# Editing a helical minibinder against an Actinophytocola polyketide cyclase family protein

The starting design was a 65-residue, two-helix minibinder lying against the strands of a polyketide cyclase/dehydrase/lipid transport protein from Actinophytocola. Every structure here was computed, and every statement about binding is a prediction from a modelled interface, not a measurement.

Target sequence: MVELKIWTTRQRFKVAALPKRVYELVADIEGWPTVFDTVATVEPLGIERACERFRIVERSGNSWVSVREANPRRLQVRYRRTDAPTPLESMAGVWRIEPKAVGVVVALDHYFSVADDDAETAAEAGRRITAIGAAMLGSLRRTAEFGVVTHHLPTPADRAAQERKAS

Starting binder: MSISSEEFSEALEKLFFYLYFLIAYYEAKINRMRESGNADEEELRRAERMLEILEKAKEIVDRLQ

A model of the two together, with the target as the first chain:
Amino acid sequence: MVELKIWTTRQRFKVAALPKRVYELVADIEGWPTVFDTVATVEPLGIERACERFRIVERSGNSWVSVREANPRRLQVRYRRTDAPTPLESMAGVWRIEPKAVGVVVALDHYFSVADDDAETAAEAGRRITAIGAAMLGSLRRTAEFGVVTHHLPTPADRAAQERKAS
Amino acid sequence: MSISSEEFSEALEKLFFYLYFLIAYYEAKINRMRESGNADEEELRRAERMLEILEKAKEIVDRLQ
């Protein structure tokens, strides 16, 4: 058995939108260029071992491969990278959409390893992963709440969808 | 004292993500070995076998959830 140090990061954001809408924005990866500012294109690479594979091309020009498992019953999207960049040796993540009485909580957890199990390298990588995750969660929130006009953030079904009546 | 359905499900989810991460770890390791061109063939075979076992274990746990 391989002894492996696994570092984790956990982030949670409240989103004032229906669980299904938030889940669909995360799960429909080919729509990501309209949701996440950093994503330019998403190219399907096929299915392997029941997982969908995609090449994500960032507007910076960087690209990476995401191997994904979407689970609509659990409102989860799981992913991993086979080409994790230095200093990462491996990385996996999970998006969880947790329904609440009002809106949802979106949880984004990451699990990663670094070369030589170096704690300082892991801490720095964790800070970067957290910063990128916060930006993604912020963009997801803005997109999911699009068309919501609130002073109190009611559910979209209650009021905000009707506030777009002006035209 | 009994284990609730909720406690059992939480344990299974933790086990699933541990397996899921190990799959990611071995996939990345195998990818680096293949790209290097200098990989020890025995080490590569062991990693490929471990990945196969982990994938089967993950599927079993996933079905229990």

Helix 1 made most of the contacts. Its Phe16, Phe17, Tyr20 and Phe21 covered a surface running from target Arg78 and Arg80 across Ala92, Val94 and Tyr111 to Leu4 and Ile6. Helix 2 added salt bridges to target Arg49, Glu69 and Arg78. Each variant was compared with the baseline, the best design up to that point.

## 1. p.Glu27Arg

Binder Glu27, in helix 1, formed a salt bridge with target Arg80 and touched Thr82. With arginine there, predicted affinity fell sharply, and the binder could not be placed reliably. Putting a positive charge beside target Arg80 probably turned attraction into repulsion.

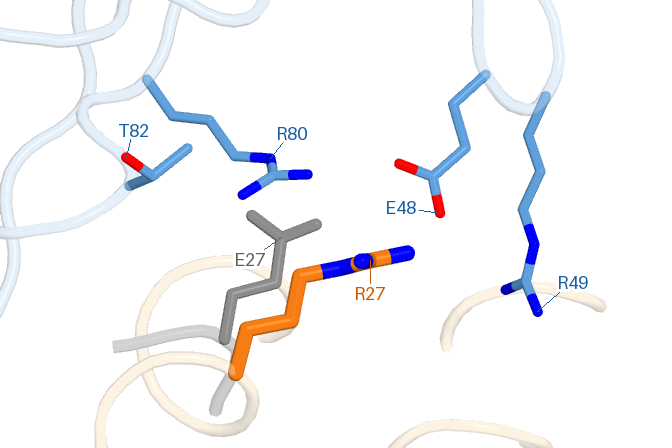
Binder p.Glu27Arg near target Arg49, Arg80 and Thr82, with the old side chain in gray, the new one in orange and target residues in blue. Dashes in these pictures mark polar contacts in a single prediction; a bond that most other predictions lack is treated as absent in the text.

## 2. p.Phe16Met/p.Ala24Leu/p.Arg32Gln/p.Asp62Val

Binder Phe16 and Asp62 met target Arg78, by packing and a salt bridge respectively. Binder Ala24 lay against target Arg80, and binder Arg32 hydrogen-bonded to the target's Glu89 backbone. The combination was predicted to destabilize the complex severely. No dependable binding geometry emerged, so the cause remained open.

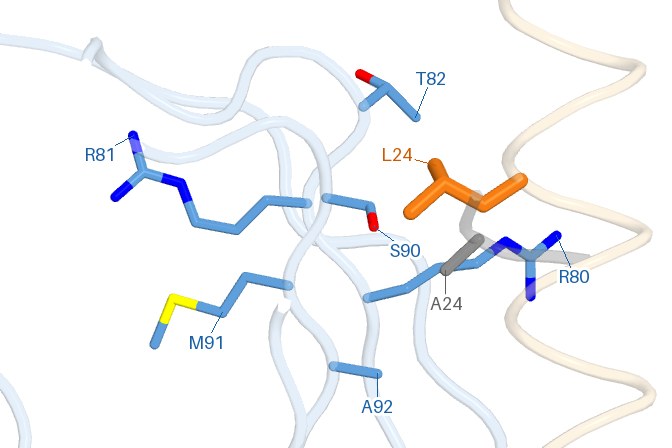
Binder p.Ala24Leu with target Arg80, Thr82, Ser90 and Ala92.

## 3. p.Arg32Trp

This edit isolated binder Arg32, the helix 1 residue bonded to the target's Glu89 backbone. The modelled interface deteriorated badly. Tryptophan found no lasting contact, and its bulky, uncharged ring may be a poor match for this polar edge.

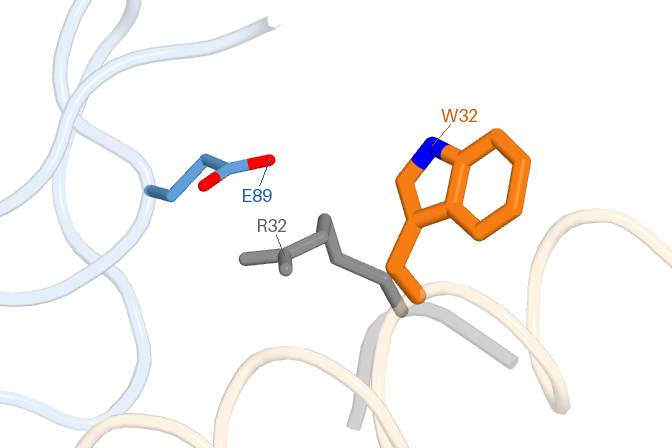
Binder p.Arg32Trp beside target Glu89.

## 4. p.Phe16Leu/p.Ala24Leu/p.Leu51Thr/p.Glu55Val

Binder Phe16 and Ala24 rested on target Arg78 and Arg80. In helix 2, Leu51 grazed target Arg49 and Glu55 paired with it. Predicted affinity fell steeply, leaving no trustworthy model of the complex. Leucine may be too large for position 24, but both variants carrying it also replaced binder Phe16.

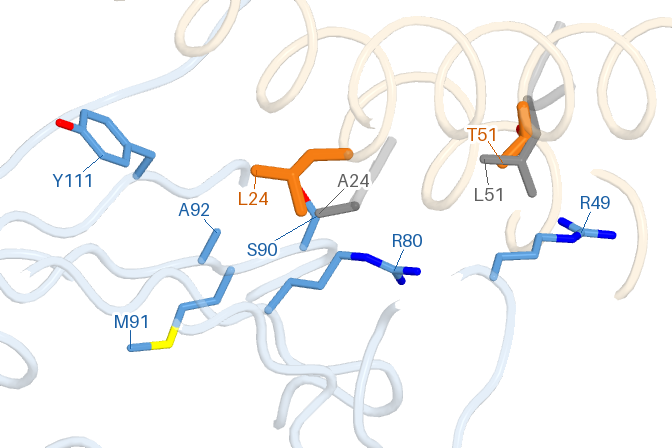
Binder p.Ala24Leu/p.Leu51Thr with target Arg49, Arg80, Ser90 and Ala92.

## 5. p.Phe17Trp/p.Ala28Asn/p.Asn38Lys/p.Lys58Arg

Binder Phe17 covered target Arg78, Val94 and Tyr111, while binder Ala28 only brushed target Thr82, Glu89 and Ser90. The binder's loop residue Asn38 was free, and its Lys58 paired with target Glu69. Predicted affinity was essentially unchanged.

Binder Trp17 additionally reached target Gly93, and binder Asn28 bonded to the target backbone at Arg81, Asp83 and Ala84. Binder Lys38 stayed free, but the salt bridges from binder 58 to target Glu69 and binder Glu55 to target Arg49 disappeared. Gains and losses may have cancelled, and the starting design remained the baseline.

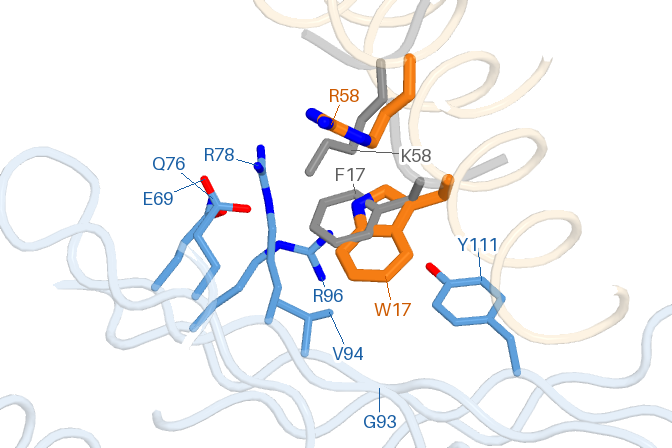
Binder p.Phe17Trp/p.Lys58Arg with target Glu69, Arg78, Gly93, Val94 and Tyr111.

## 6. p.Phe21Ile

Binder Phe21, midway along helix 1, touched target Leu4, Ile6, Ser90, Tyr111, Phe112 and Ser113. The modelled interface improved, making this the new baseline. Isoleucine gave up target Leu4 and Ser113 but gained Met91 and Ala92, and binder Leu22 reached target Met1. A compact, branched side chain may let the helix sit more snugly on the strands.

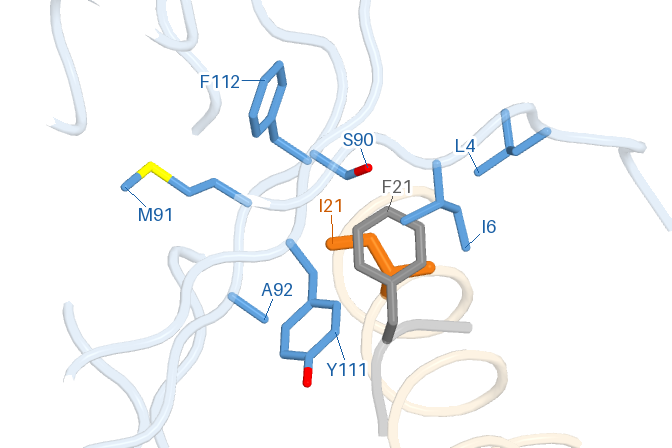
Binder p.Phe21Ile among target Ile6, Ser90, Met91, Ala92 and Tyr111.

## 7. p.Phe17Asp/p.Tyr20Glu/p.Tyr26Val/p.Lys58Leu

Binder Phe17 and Tyr20 covered the target's strands around Arg78, with Tyr20 also hydrogen-bonding to target Glu69. Binder Tyr26 held target Val2, and binder Lys58 paired with target Glu69. The variant was predicted to be strongly destabilizing.

Binder Asp17 formed salt bridges with target Arg78 and Arg96, as did binder Glu20 with target Arg80, while the valine and leucine made no stable contact. The new charge pairs apparently could not compensate for so much lost packing.

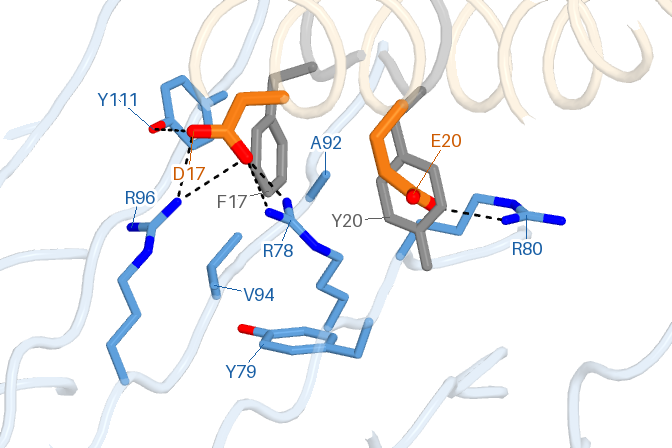
Binder p.Phe17Asp/p.Tyr20Glu with target Arg78, Arg80, Val94, Arg96 and Tyr111.

## 8. p.Tyr26Arg/p.Glu27Gln/p.Leu54Gly/p.Lys58Arg

Binder Tyr26 bonded to the target's Val2 backbone, and binder Leu54 skimmed target Met1. Binder Glu27 and Lys58 paired with target Arg80 and Glu69, respectively. A large fall in predicted affinity followed.

Binder Arg58 kept its salt bridge, but Arg26 and Gly54 were out of contact, and Gln27 touched only target Thr82. Losing the acid at 27 was a plausible contributor, as in variant 1, and glycine could have loosened helix 2.

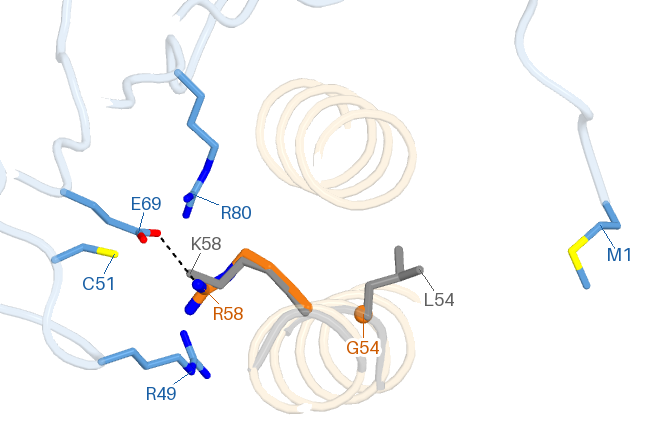
Binder p.Leu54Gly/p.Lys58Arg with target Met1, Glu69 and Arg80.

## 9. p.Tyr18Arg

Binder Tyr18, in helix 1, leaned on target Ile6. The modelled interface held roughly steady, and the edit was not kept. Arginine touched the same residue, suggesting that its long aliphatic stem could stand in for the ring.

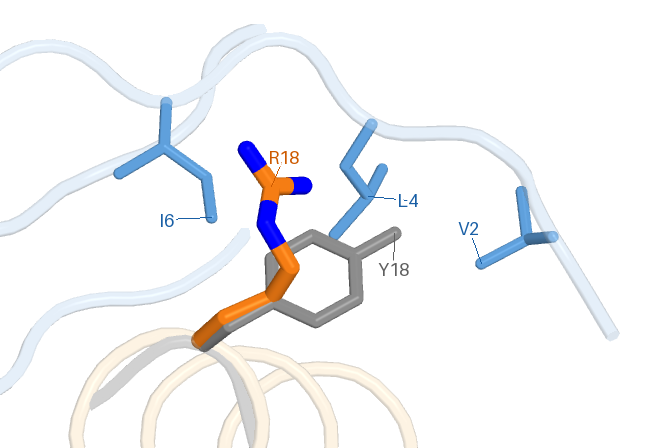
Binder p.Tyr18Arg near target Val2, Leu4 and Ile6.

## 10. p.Phe16Met

Binder Phe16 lay against target Arg78. Replacing it alone was predicted to destabilize the complex greatly. Methionine still touched that arginine, but binder Phe17 lost target Arg78 and Val94, and binder Glu13 lost target Arg96. The flat ring may support this end of the helix, perhaps through a cation–π interaction that methionine cannot make.

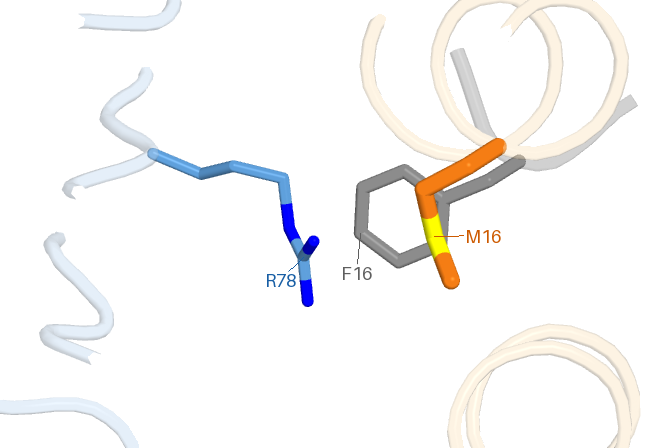
Binder p.Phe16Met against target Arg78.

## 11. p.Ala28Asn

Binder Ala28, late in helix 1, made only glancing contact with target Thr82, Ala84 and Glu89. Predicted affinity rose, and the edit joined the baseline.

Asparagine hydrogen-bonded to the target backbone at Arg81, Asp83 and Ala84, while binder Arg32 gained backbone bonds to target Ala84 and Leu88. A small amide seems well suited to this loop's exposed peptide groups. In variant 5, the accompanying edits or the different baseline may have masked that benefit.

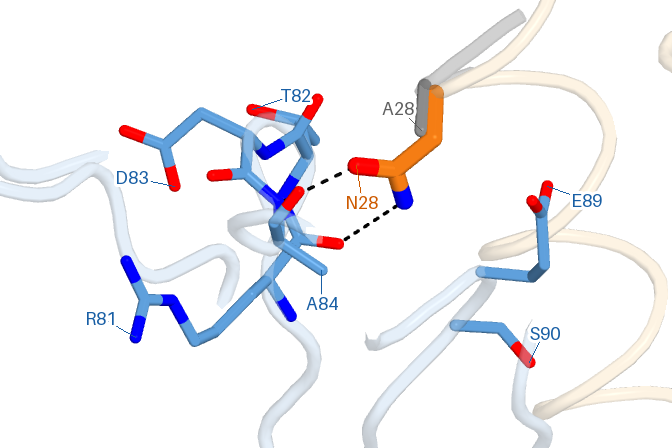
Binder p.Ala28Asn beside target Arg81, Thr82, Asp83 and Ala84.

## 12. p.Phe17Trp/p.Tyr20Gln/p.Asp40Pro/p.Glu52Ala

Binder Phe17 now touched target Val94 and Tyr111, and binder Tyr20 spanned target Glu69, Arg78 through Arg80, and Ala92. The binder's Asp40, in its loop, and Glu52, in helix 2, made no regular contact. Together the edits were predicted to stabilize the complex, and all four were carried forward.

Binder Trp17 extended over target Arg78, Ala92 and Gly93 as well, and binder Gln20 hydrogen-bonded to target Arg80. Pro40 and Ala52 stayed clear of the target. The slimmer glutamine may have made room for tryptophan, which brought no net gain alongside Tyr20 in variant 5, though no single edit could be credited.

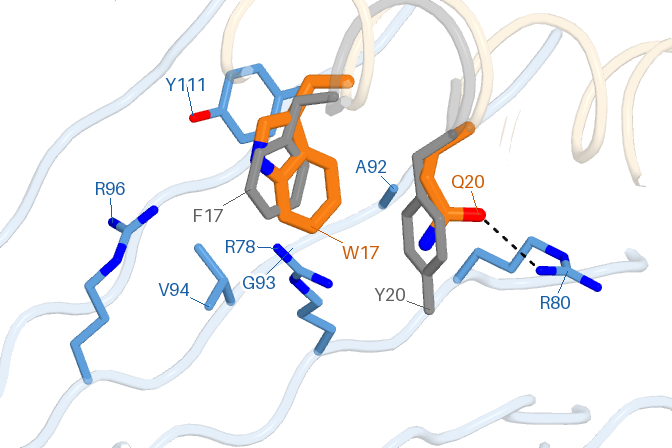
Binder p.Phe17Trp/p.Tyr20Gln with target Arg78, Arg80, Ala92, Gly93 and Tyr111.

## 13. p.Gln65Asp

The binder's last residue, Gln65, used its backbone to hydrogen-bond with target Arg74. Predicted affinity stayed about level, so the baseline stood. Aspartate made a salt bridge with that arginine, but such a pair probably adds little at an exposed chain end.

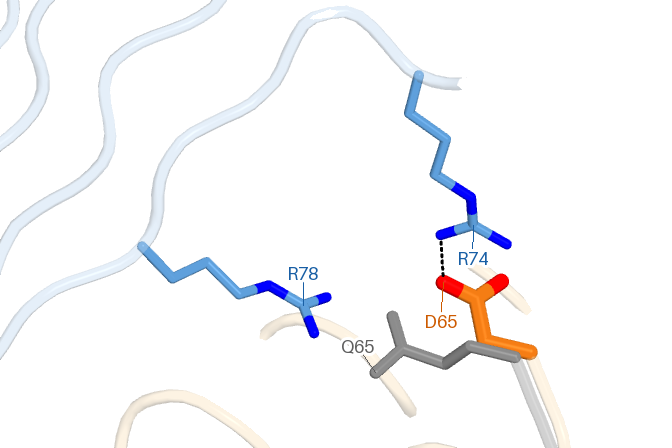
Binder p.Gln65Asp near target Arg74 and Arg78.

## 14. p.Trp17Asp

Binder Trp17 covered target Arg78, Ala92 through Val94, and Tyr111. With aspartate, the modelled interface deteriorated. The acid paired with target Arg78 and Arg96 and hydrogen-bonded to Tyr111, yet left Ala92 through Val94 uncovered. Burying that patch seemed to matter more than matching the surrounding charges, consistent with variant 7.

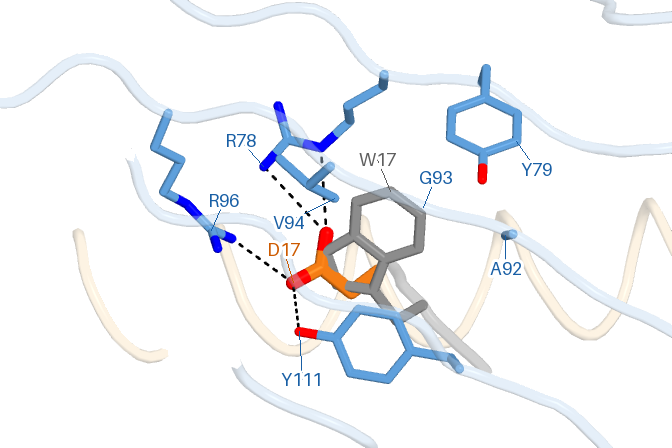
Binder p.Trp17Asp with target Arg78, Ala92, Val94, Arg96 and Tyr111.

## 15. p.Arg32Lys

Binder Arg32 by now formed a salt bridge with target Glu89. Lysine left the predicted stability much the same and was not adopted. It merely grazed target Ala84, so the bridge looked dispensable. Tryptophan's effect on the earlier baseline may therefore have reflected bulk or lost charge more than a missing bond.

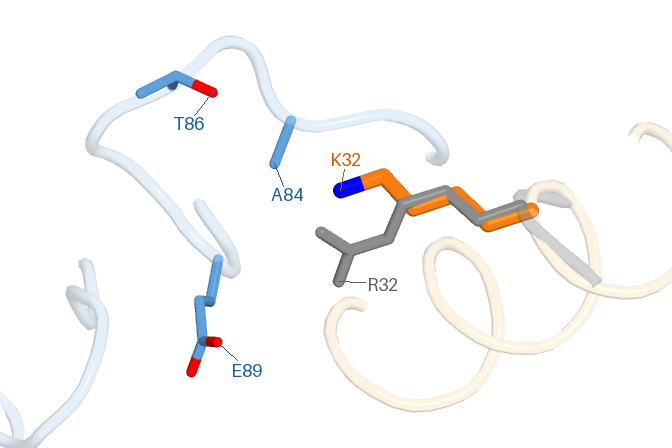
Binder p.Arg32Lys near target Ala84, Thr86 and Glu89.

## 16. p.Gln20Tyr/p.Ile21Phe/p.Asn28Ala/p.Pro40Asp

These edits restored four starting residues. Binder Gln20 had bonded to target Arg80, and binder Ile21 had nestled among target Ile6, Ser90, Met91 and Tyr111. Binder Asn28 had gripped the target's loop backbone, while binder Pro40 was free. Predicted affinity fell a long way.

The restored rings packed broadly, but alanine lost the loop bonds and binder Trp17 lost target Ala92. Undoing the individually favorable edits at 21 and 28 likely explained part of the decline.

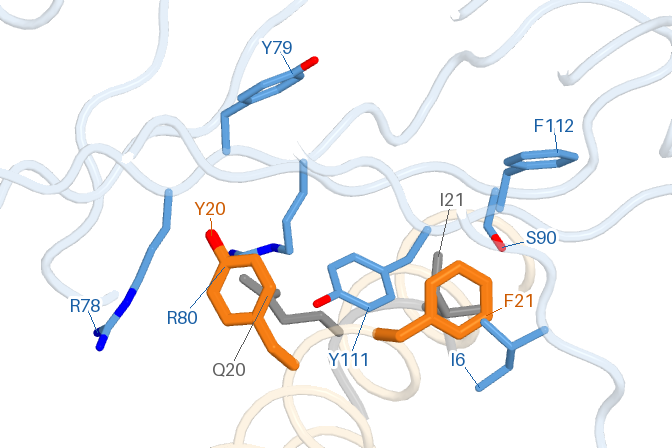
Binder p.Gln20Tyr/p.Ile21Phe with target Ile6, Arg78, Arg80, Ser90 and Tyr111.

## 17. p.Glu13Met/p.Ile21Pro/p.Leu22Val/p.Glu59Tyr

Binder Glu13 paired with target Arg96, and binder Ile21 sat between target Ile6 and Met91. Binder Leu22 contacted target Met1 and Leu4, while binder Glu59 just reached target Arg49. The modelled interface deteriorated drastically.

The methionine and tyrosine found no partner, valine made only faint contact, and proline lost target Met91. Proline may also have distorted the main binding helix, although its effect was not isolated.

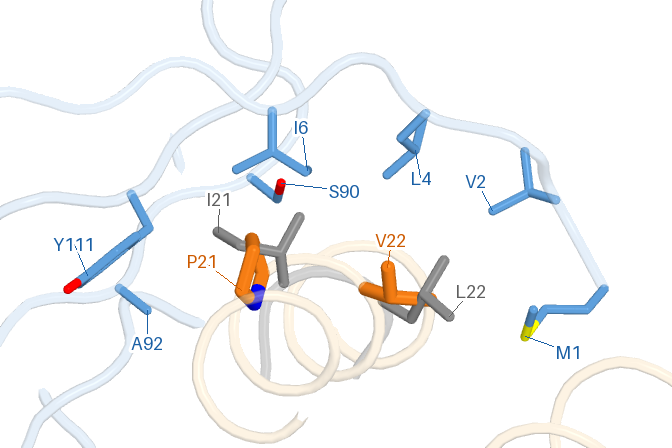
Binder p.Ile21Pro/p.Leu22Val with target Met1, Leu4, Ile6, Ser90 and Tyr111.

## 18. p.Lys56Asp

Binder Lys56, in helix 2, had no consistent target partner. Reversing its charge was predicted to leave stability about the same, and the baseline was retained. Aspartate did pair with target Arg49, but at the rim, water probably competes well for both charges.

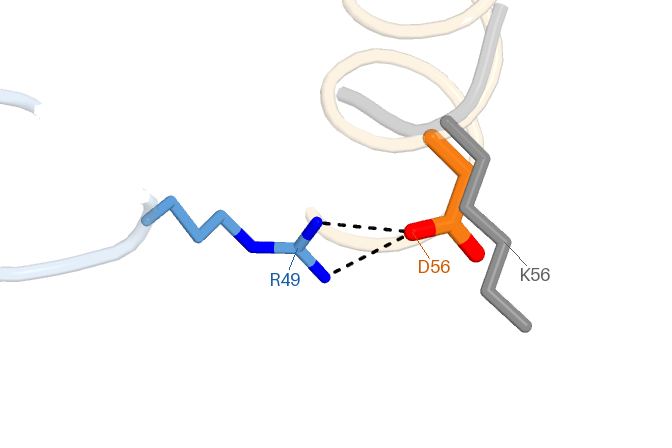
Binder p.Lys56Asp near target Arg49.

## 19. p.Phe16Leu

Binder Phe16 still rested on target Arg78. Predicted affinity fell when leucine took its place. Leucine scarcely reached the arginine, and binder Trp17 lost contact with it too. As with methionine, hydrophobicity alone seemed an inadequate substitute for the ring.

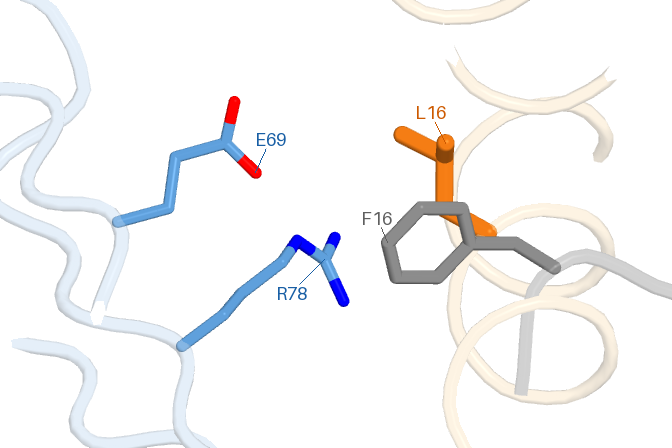
Binder p.Phe16Leu near target Glu69 and Arg78.

## The final design and what this target wants

Variant 12 was the best overall, with a confidently modelled interface and much higher predicted affinity than the start. It carried p.Phe17Trp/p.Tyr20Gln/p.Phe21Ile/p.Ala28Asn/p.Asp40Pro/p.Glu52Ala.

Final binder: MSISSEEFSEALEKLFWYLQILIAYYENKINRMRESGNAPEEELRRAERMLAILEKAKEIVDRLQ

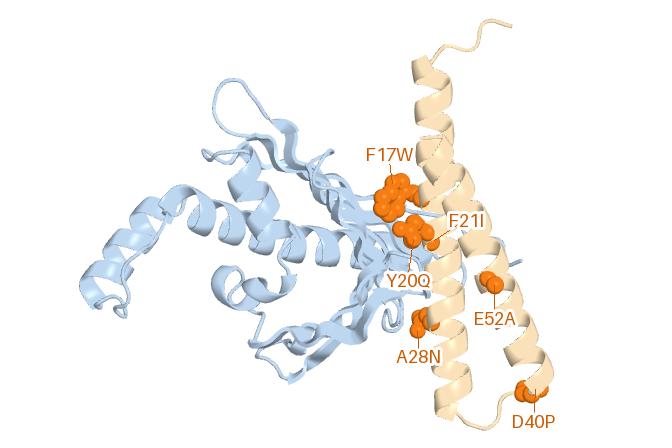
The whole final complex, with the target in pale blue, the binder in pale orange and side chains that differ from the start as orange spheres.

The predictions favor an interface carried by helix 1. Binder position 16 needs an aromatic ring against target Arg78, and 17 a broad ring over target Ala92, Val94 and Tyr111. Position 21 prefers compact, hydrophobic isoleucine. Position 27 wants an acid facing target Arg80, and 28 an asparagine that bonds to the target's loop backbone. Glutamine at 20 fits alongside tryptophan at 17, though it was never tested alone.

The predictions argue against methionine or leucine at binder 16, aspartate at 17, arginine at 27 and tryptophan at 32. Leucine at 24 and proline at 21 are suspect, but appeared only with other edits. Extra salt bridges at the rim made little modelled difference, so even on this arginine-rich surface, the predictions favor keeping the central packing over trading it for more charge pairs.